Client: The target is an NRDE family protein from Oceanospirillales.

Target sequence: MCLILFAYNYHPDYRLILTANRDEFYARPTRPMQYWPEQSSLVAGKDLEQGGTWLGLTNQGRFSALTNHRDGRQPKQGDRTRGNLPLDFLLSEQSCETFINSLSPDRFDGFNQLIDDGEQLCYLSNRSHALQPVPAGIHGLSNAVFDTPWPKLEARKTALKDCIDSGELSSDKLIQLMANTDTFPDSRLPDTGITLDFERMLSASFIRSENYGTRATTALLIKHNGEAEIVEQNYELGGATERNSIRLQFKEVISQE

Starting minibinder: MSRPRRRFERAKQRYLDDDTPENFQEAFDLFMEFERKQKAGLDPDVTDDLLRDIRRHLNRYMR

In silico complex, binder last:
Amino acid sequence: MCLILFAYNYHPDYRLILTANRDEFYARPTRPMQYWPEQSSLVAGKDLEQGGTWLGLTNQGRFSALTNHRDGRQPKQGDRTRGNLPLDFLLSEQSCETFINSLSPDRFDGFNQLIDDGEQLCYLSNRSHALQPVPAGIHGLSNAVFDTPWPKLEARKTALKDCIDSGELSSDKLIQLMANTDTFPDSRLPDTGITLDFERMLSASFIRSENYGTRATTALLIKHNGEAEIVEQNYELGGATERNSIRLQFKEVISQE
Amino acid sequence: MSRPRRRFERAKQRYLDDDTPENFQEAFDLFMEFERKQKAGLDPDVTDDLLRDIRRHLNRYMR
């Protein structure tokens, strides 16, 4: 996952409004979002190369999404795939606090993770604070730490706010607002220890290049009453491919231990 | 080790020894060359395993 924009306890009807882009090499094998045959309560896409996921939701109302923390100057010493982090949380009954206390963060390269145990939405990272509650409002997460004001993150937070406040909120609108291909002037680009050409390409919300680009956009709408909708639009170099939509009604959430 | 694998391992090691953006770019340029060759059927030594290993190396720093 490379860009997440969300509103938490912002709209009177919604607990969470979220839209996210996953950027990846086109050749990396991926299973589109679906209920997992081997884990019947889990809705997620699957990384078929390493077996994990980047964003998922359960019938019990557990949610997680992950971004990498991008700093080419940091030592790369992780021996576990970060795609296990959302999966490990989603398949457990642990509270947010119990989950972070059970981790060995040093076994992973730099990451950011959102976790919702049904009682609260939390942010954790092995490159900033260990765990914190997400405050109500509109937030973004890319490949730095929480709410780091990268140009694409600021622009998409504004677009999300306008979408919600206009009264035209839908999963289709959430997917559309993430299709923006604008890059930014060199003076506004982050410096993460990669070439300027890469910083320009990665500055777009929607990336399209020969080998690497936006592979999926996921929209998530969770109402306070437990009704939820998750929609994944897939892409390849030639453009949009399948779109999958799943509606859920959450049951009572068990999030302790 | 195949010639494409040796070229990747050398580029990877140059970046590990000296983590400049230019040394990172060398590995990415190899990936572009090798992916084009594999798609065209031009080099049987460019395997799926090699391309996967290059992508894993690049992804540690790009995302």

Consultant: All structures and outcomes here are computed, and none is confirmed by experiment.

Client: Explain what F28L in the binder does to binding.

Consultant: It greatly impairs predicted binding. F28, on helix 2, rests against the target's F25 and F198, and the mutant has no reliable docked position. Leucine is probably too small to span those two rings.

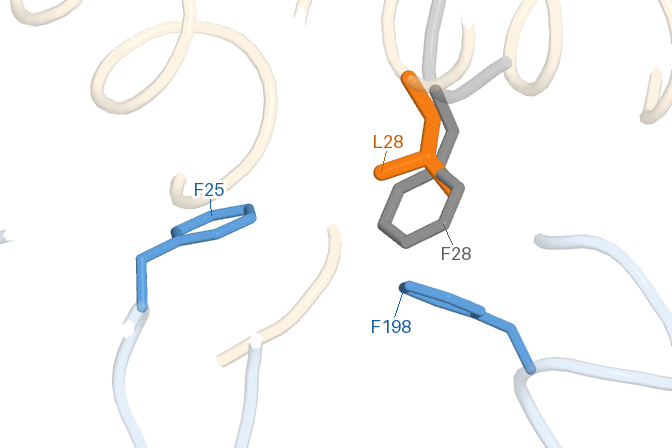
F28L beside target F25 and F198, with the old side chain gray, the new one orange and target residues blue. The close-ups each come from a single predicted structure, whose polar contacts are dashed; a bond that most other predictions lack is treated as absent in the text.

Client: Say what Y61E does to the interaction.

Consultant: It sharply loosens the modelled interaction. Y61, on helix 3, lies against target loop residues G72 and K76. With glutamate the binder's placement is uncertain, so the lost ring, the new charge or both could be responsible.

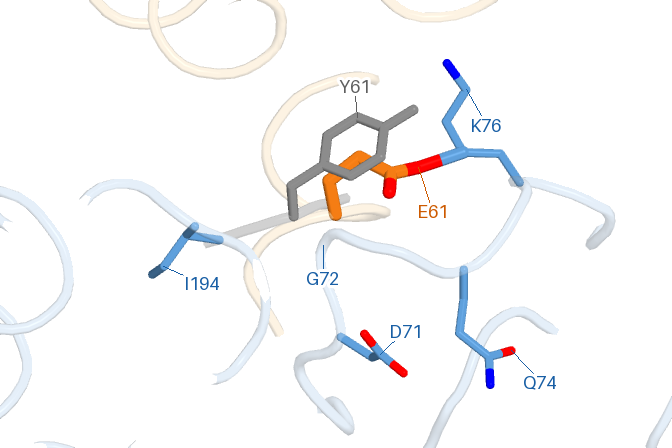
Y61E with target D71, G72, Q74 and K76.

Client: Rate Y61A for affinity.

Consultant: Negative, the prediction says, though less so than Y61E. Again no dependable complex emerges. Both substitutions remove the ring, which suggests that glutamate carries an extra penalty, perhaps from the target's acidic D71 nearby.

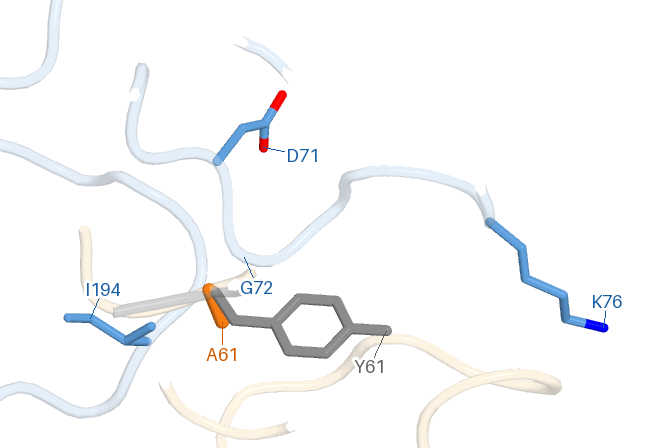
Y61A with target D71, G72 and K76.

Client: What do F31V and R56Y together do to binding?

Consultant: They are predicted to impair it severely. F31, on helix 2, touches target F25 and N211, while R56, on helix 3, forms a salt bridge with target E49. The mutant gives up that ring and that charge and cannot be placed confidently. Neither substitution can be blamed individually.

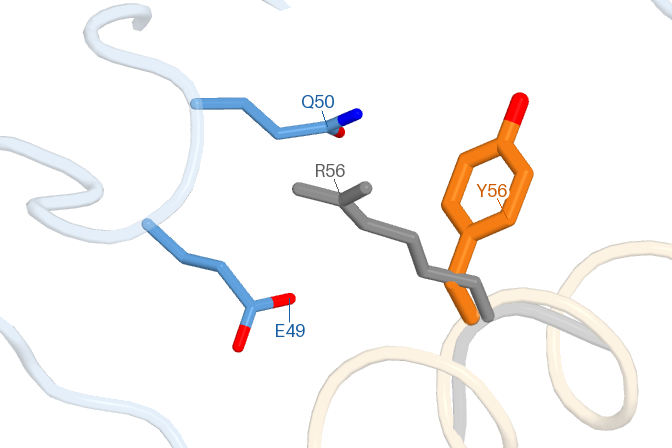
R56Y near target E49 and Q50, with the mutant overlaid on the earlier design's pose.

Client: How does R52N affect the interaction?

Consultant: It loosens the computed interaction, so the starting design remains the current lead. R52, on helix 3, leans on target E49. The mutant's contacts are uncertain, but a short, neutral asparagine plausibly suits that acidic neighbour less well.

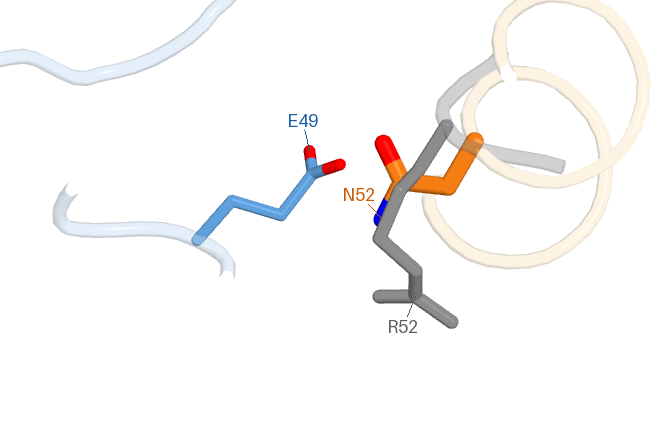
R52N beside target E49.

Client: Is E35D positive, negative or null for affinity?

Consultant: Null, most likely, going by the prediction. Either acid at this helix 2 position hydrogen-bonds to target N211, so the shorter reach seems sufficient. E35 stays.

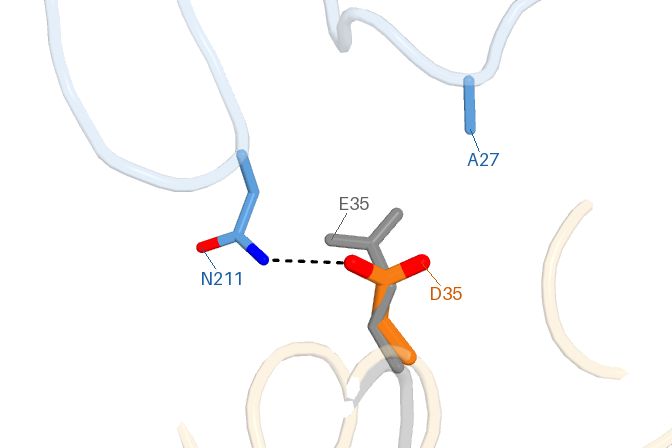
E35D with target A27 and N211.

Client: Explain what D19P does to binding.

Consultant: It greatly enhances predicted binding, and this mutant becomes the current lead. In the binder loop before helix 2, D19 only grazes target G72 and R73, whereas proline settles against R73 and P75. Its rigid ring may both supply a packing surface and steady the turn. Among other shifts, binder P21 gains target G193, and binder Y61 moves from target G72 to P75.

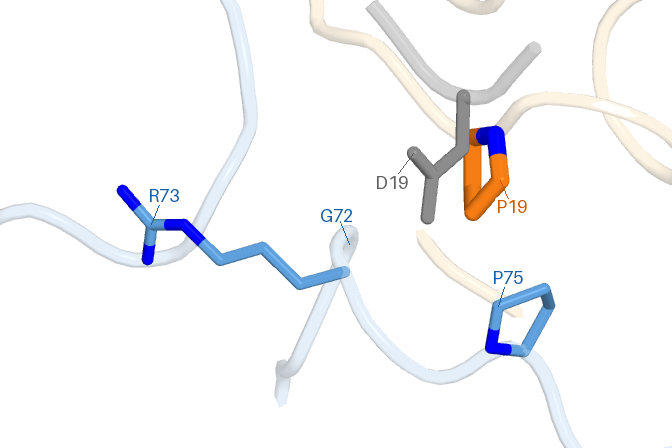
D19P with target G72, R73 and P75.

Client: Say what M62L does to the interaction.

Consultant: Nothing notable; the modelled interaction holds. M62, ending helix 3, contacts target F25, F198 and Y212. Leucine keeps the first two and makes a backbone hydrogen bond to target R70, so another hydrophobic side chain appears acceptable. The current lead keeps methionine.

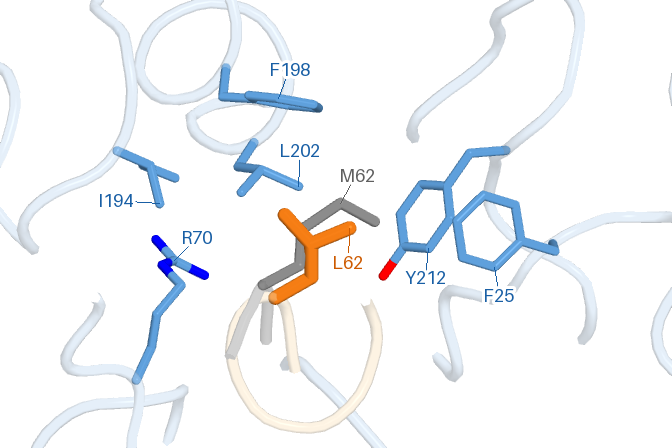
M62L among target F25, R70, F198 and Y212.

Client: Rate F31Y for affinity.

Consultant: Positive, by prediction, and it joins D19P in the current lead. Tyrosine sits against target F25 and N211 just as phenylalanine does. Its hydroxyl shows no new hydrogen bond, so the contacts leave the gain unexplained.

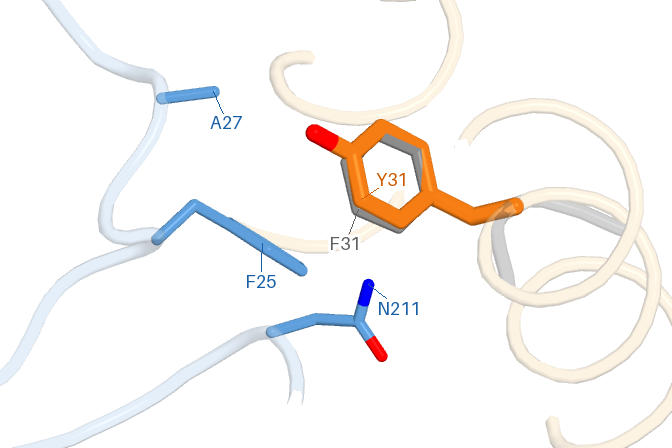
F31Y with target F25, A27 and N211.

Client: What does P21D do to binding?

Consultant: It is expected to impair binding badly. P21, at the start of helix 2, fits against target G193, I194 and T195, and aspartate retains only T195. Binder Y15 and L16 also lose target P75, and binder F24 loses target I194. A charged group probably fits poorly on this uncharged patch and unsettles its neighbours.

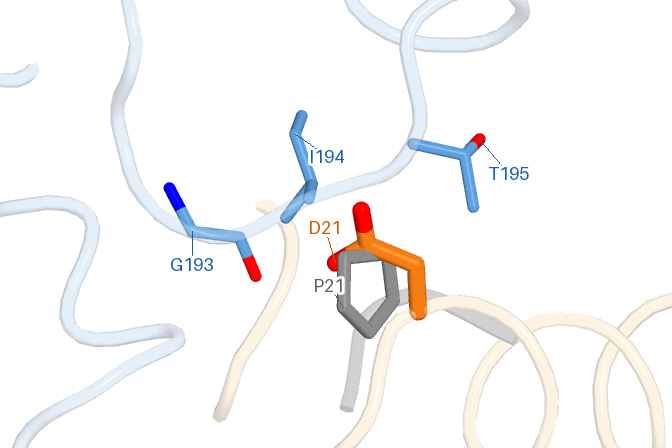
P21D beside target G193, I194 and T195.

Client: How do F24L and R63F together affect the interaction?

Consultant: They tighten the predicted interaction, and both enter the current lead. The binder's terminal R63 forms a salt bridge with target E24 but sits near the like charge of target R28. Phenylalanine instead nestles among target F25, L202 and Y212. On helix 2, F24 contacts target I194 and F198, while leucine merely brushes G72 and I194. Hydrophobic packing at position 63 is a plausible cause, but neither substitution is tested alone.

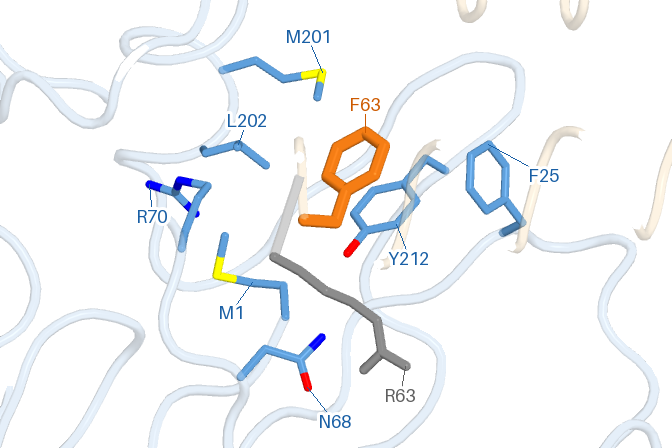
R63F among target F25, N68, L202 and Y212.

Client: Is Y61N positive, negative or null for affinity?

Consultant: Most likely null, as computed, so Y61 stays. Tyrosine now touches target P75 and hydrogen-bonds to Q77; asparagine bonds to the target's K76 backbone instead. The ring is apparently dispensable here. That new bond, or support from the substitutions since adopted, may explain the contrast with alanine and glutamate.

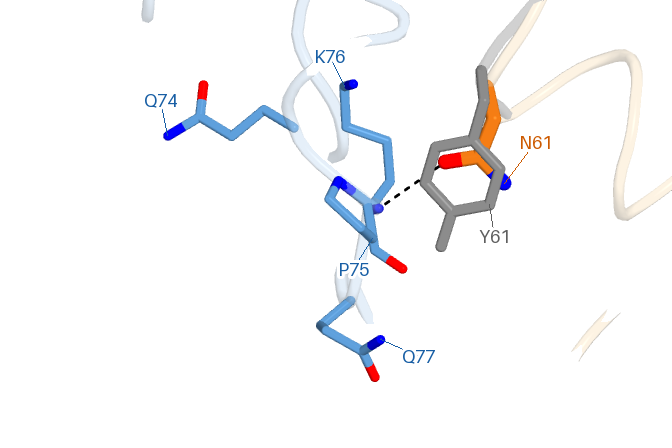
Y61N with target P75, K76 and Q77.

Client: Explain what Y15V does to binding.

Consultant: It leaves predicted binding about unchanged and is not kept. Y15, on helix 1, hydrogen-bonds to the target's G72 backbone and touches its P75, while valine makes no lasting contact. Binder L24 and Y61 pick up contacts with target G72, which may compensate.

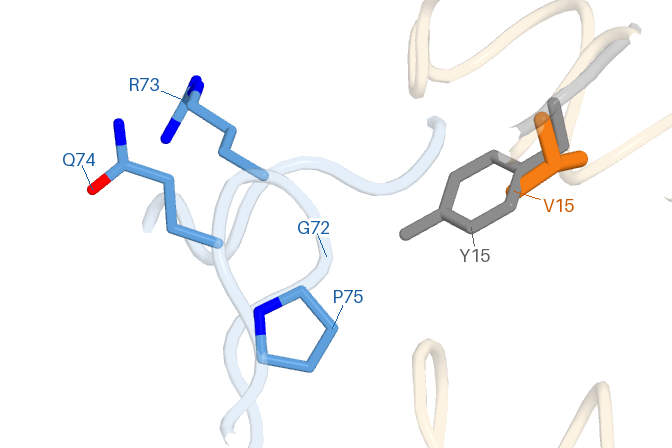
Y15V beside target G72, R73, Q74 and P75.

Client: Say what R60H does to the interaction.

Consultant: Little; the interaction is expected to hold, and R60 stays. From helix 3, arginine hydrogen-bonds to target Q77 and the G78 backbone and forms a salt bridge with D109. Histidine contacts Q77 and hydrogen-bonds to D109, which seems to preserve enough of that polar network.

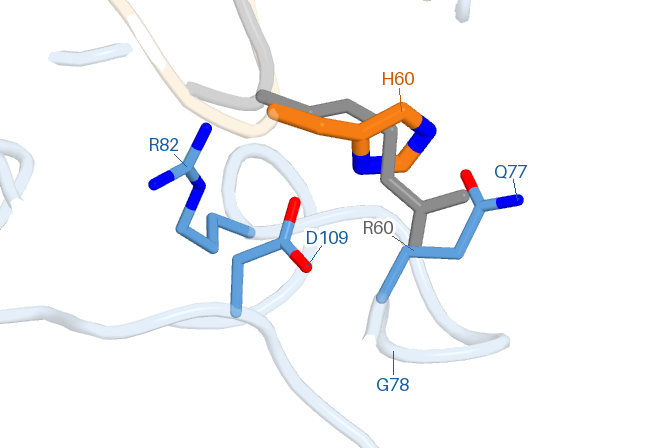
R60H with target Q77, G78 and D109.

Client: Rate E22P with L24F for affinity.

Consultant: Negative in the prediction, so neither is adopted. On helix 2, either residue at position 22 hardly reaches target T195. The restored F24 regains target F198, while binder P21 loses target G193. A second consecutive proline might distort the start of the helix, but its effect cannot be separated from that of L24F.

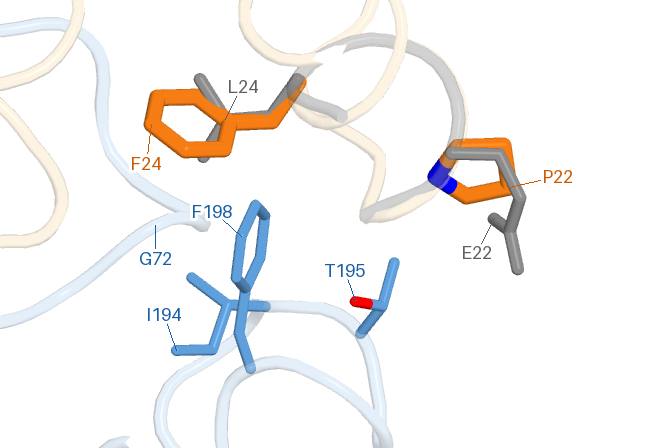
E22P and L24F with target G72, I194, T195 and F198.

Client: What do Y61E and F63V together do to binding?

Consultant: They strongly impair predicted binding, leaving no trustworthy bound arrangement. In the current lead, Y61 engages target P75 and Q77, and F63 meets target F25, L202 and Y212. Valine may be too short for that site, but Y61E alone is very damaging in the starting design, so the share due to F63V is unknown.

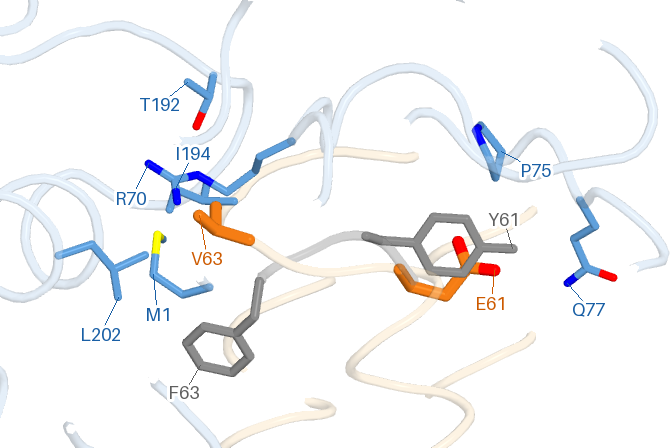
Y61E and F63V near target P75, Q77 and L202, with the mutant overlaid on the earlier design's pose.

Client: Which design ranks highest overall?

Consultant: The one carrying D19P, F24L, F31Y and R63F. It is predicted to bind far better than the start, with a confidently modelled interface.

Its sequence: MSRPRRRFERAKQRYLDDPTPENLQEAFDLYMEFERKQKAGLDPDVTDDLLRDIRRHLNRYMF

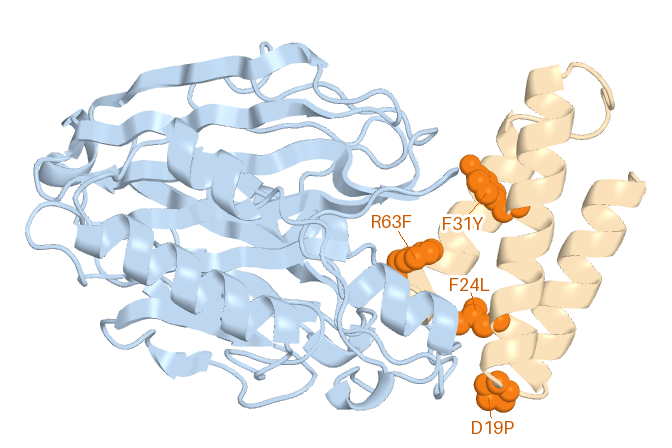
The final complex, with the target pale blue, the binder pale orange and side chains that differ from the start as orange spheres.

Client: What does this target want from a binder?

Consultant: The predictions favor large hydrophobic side chains around target F25, F198, L202 and Y212. In the binder, that means phenylalanine at 28, tyrosine at 31, methionine or leucine at 62, and phenylalanine at 63 paired with leucine at 24. They also favor prolines at binder positions 19 and 21, against the target loops carrying P75 and I194, and arginine facing target E49 at 52 and possibly 56.

Binder positions 15, 35 and 60 each tolerate the alternative tried, and 61 accepts asparagine in the improved design. The predictions argue against acidic residues at 21 or 61, alanine at 61, and shrinking F28 or R52. Valine at 31 or 63 and proline at 22 also warrant caution, though that evidence comes only from paired substitutions.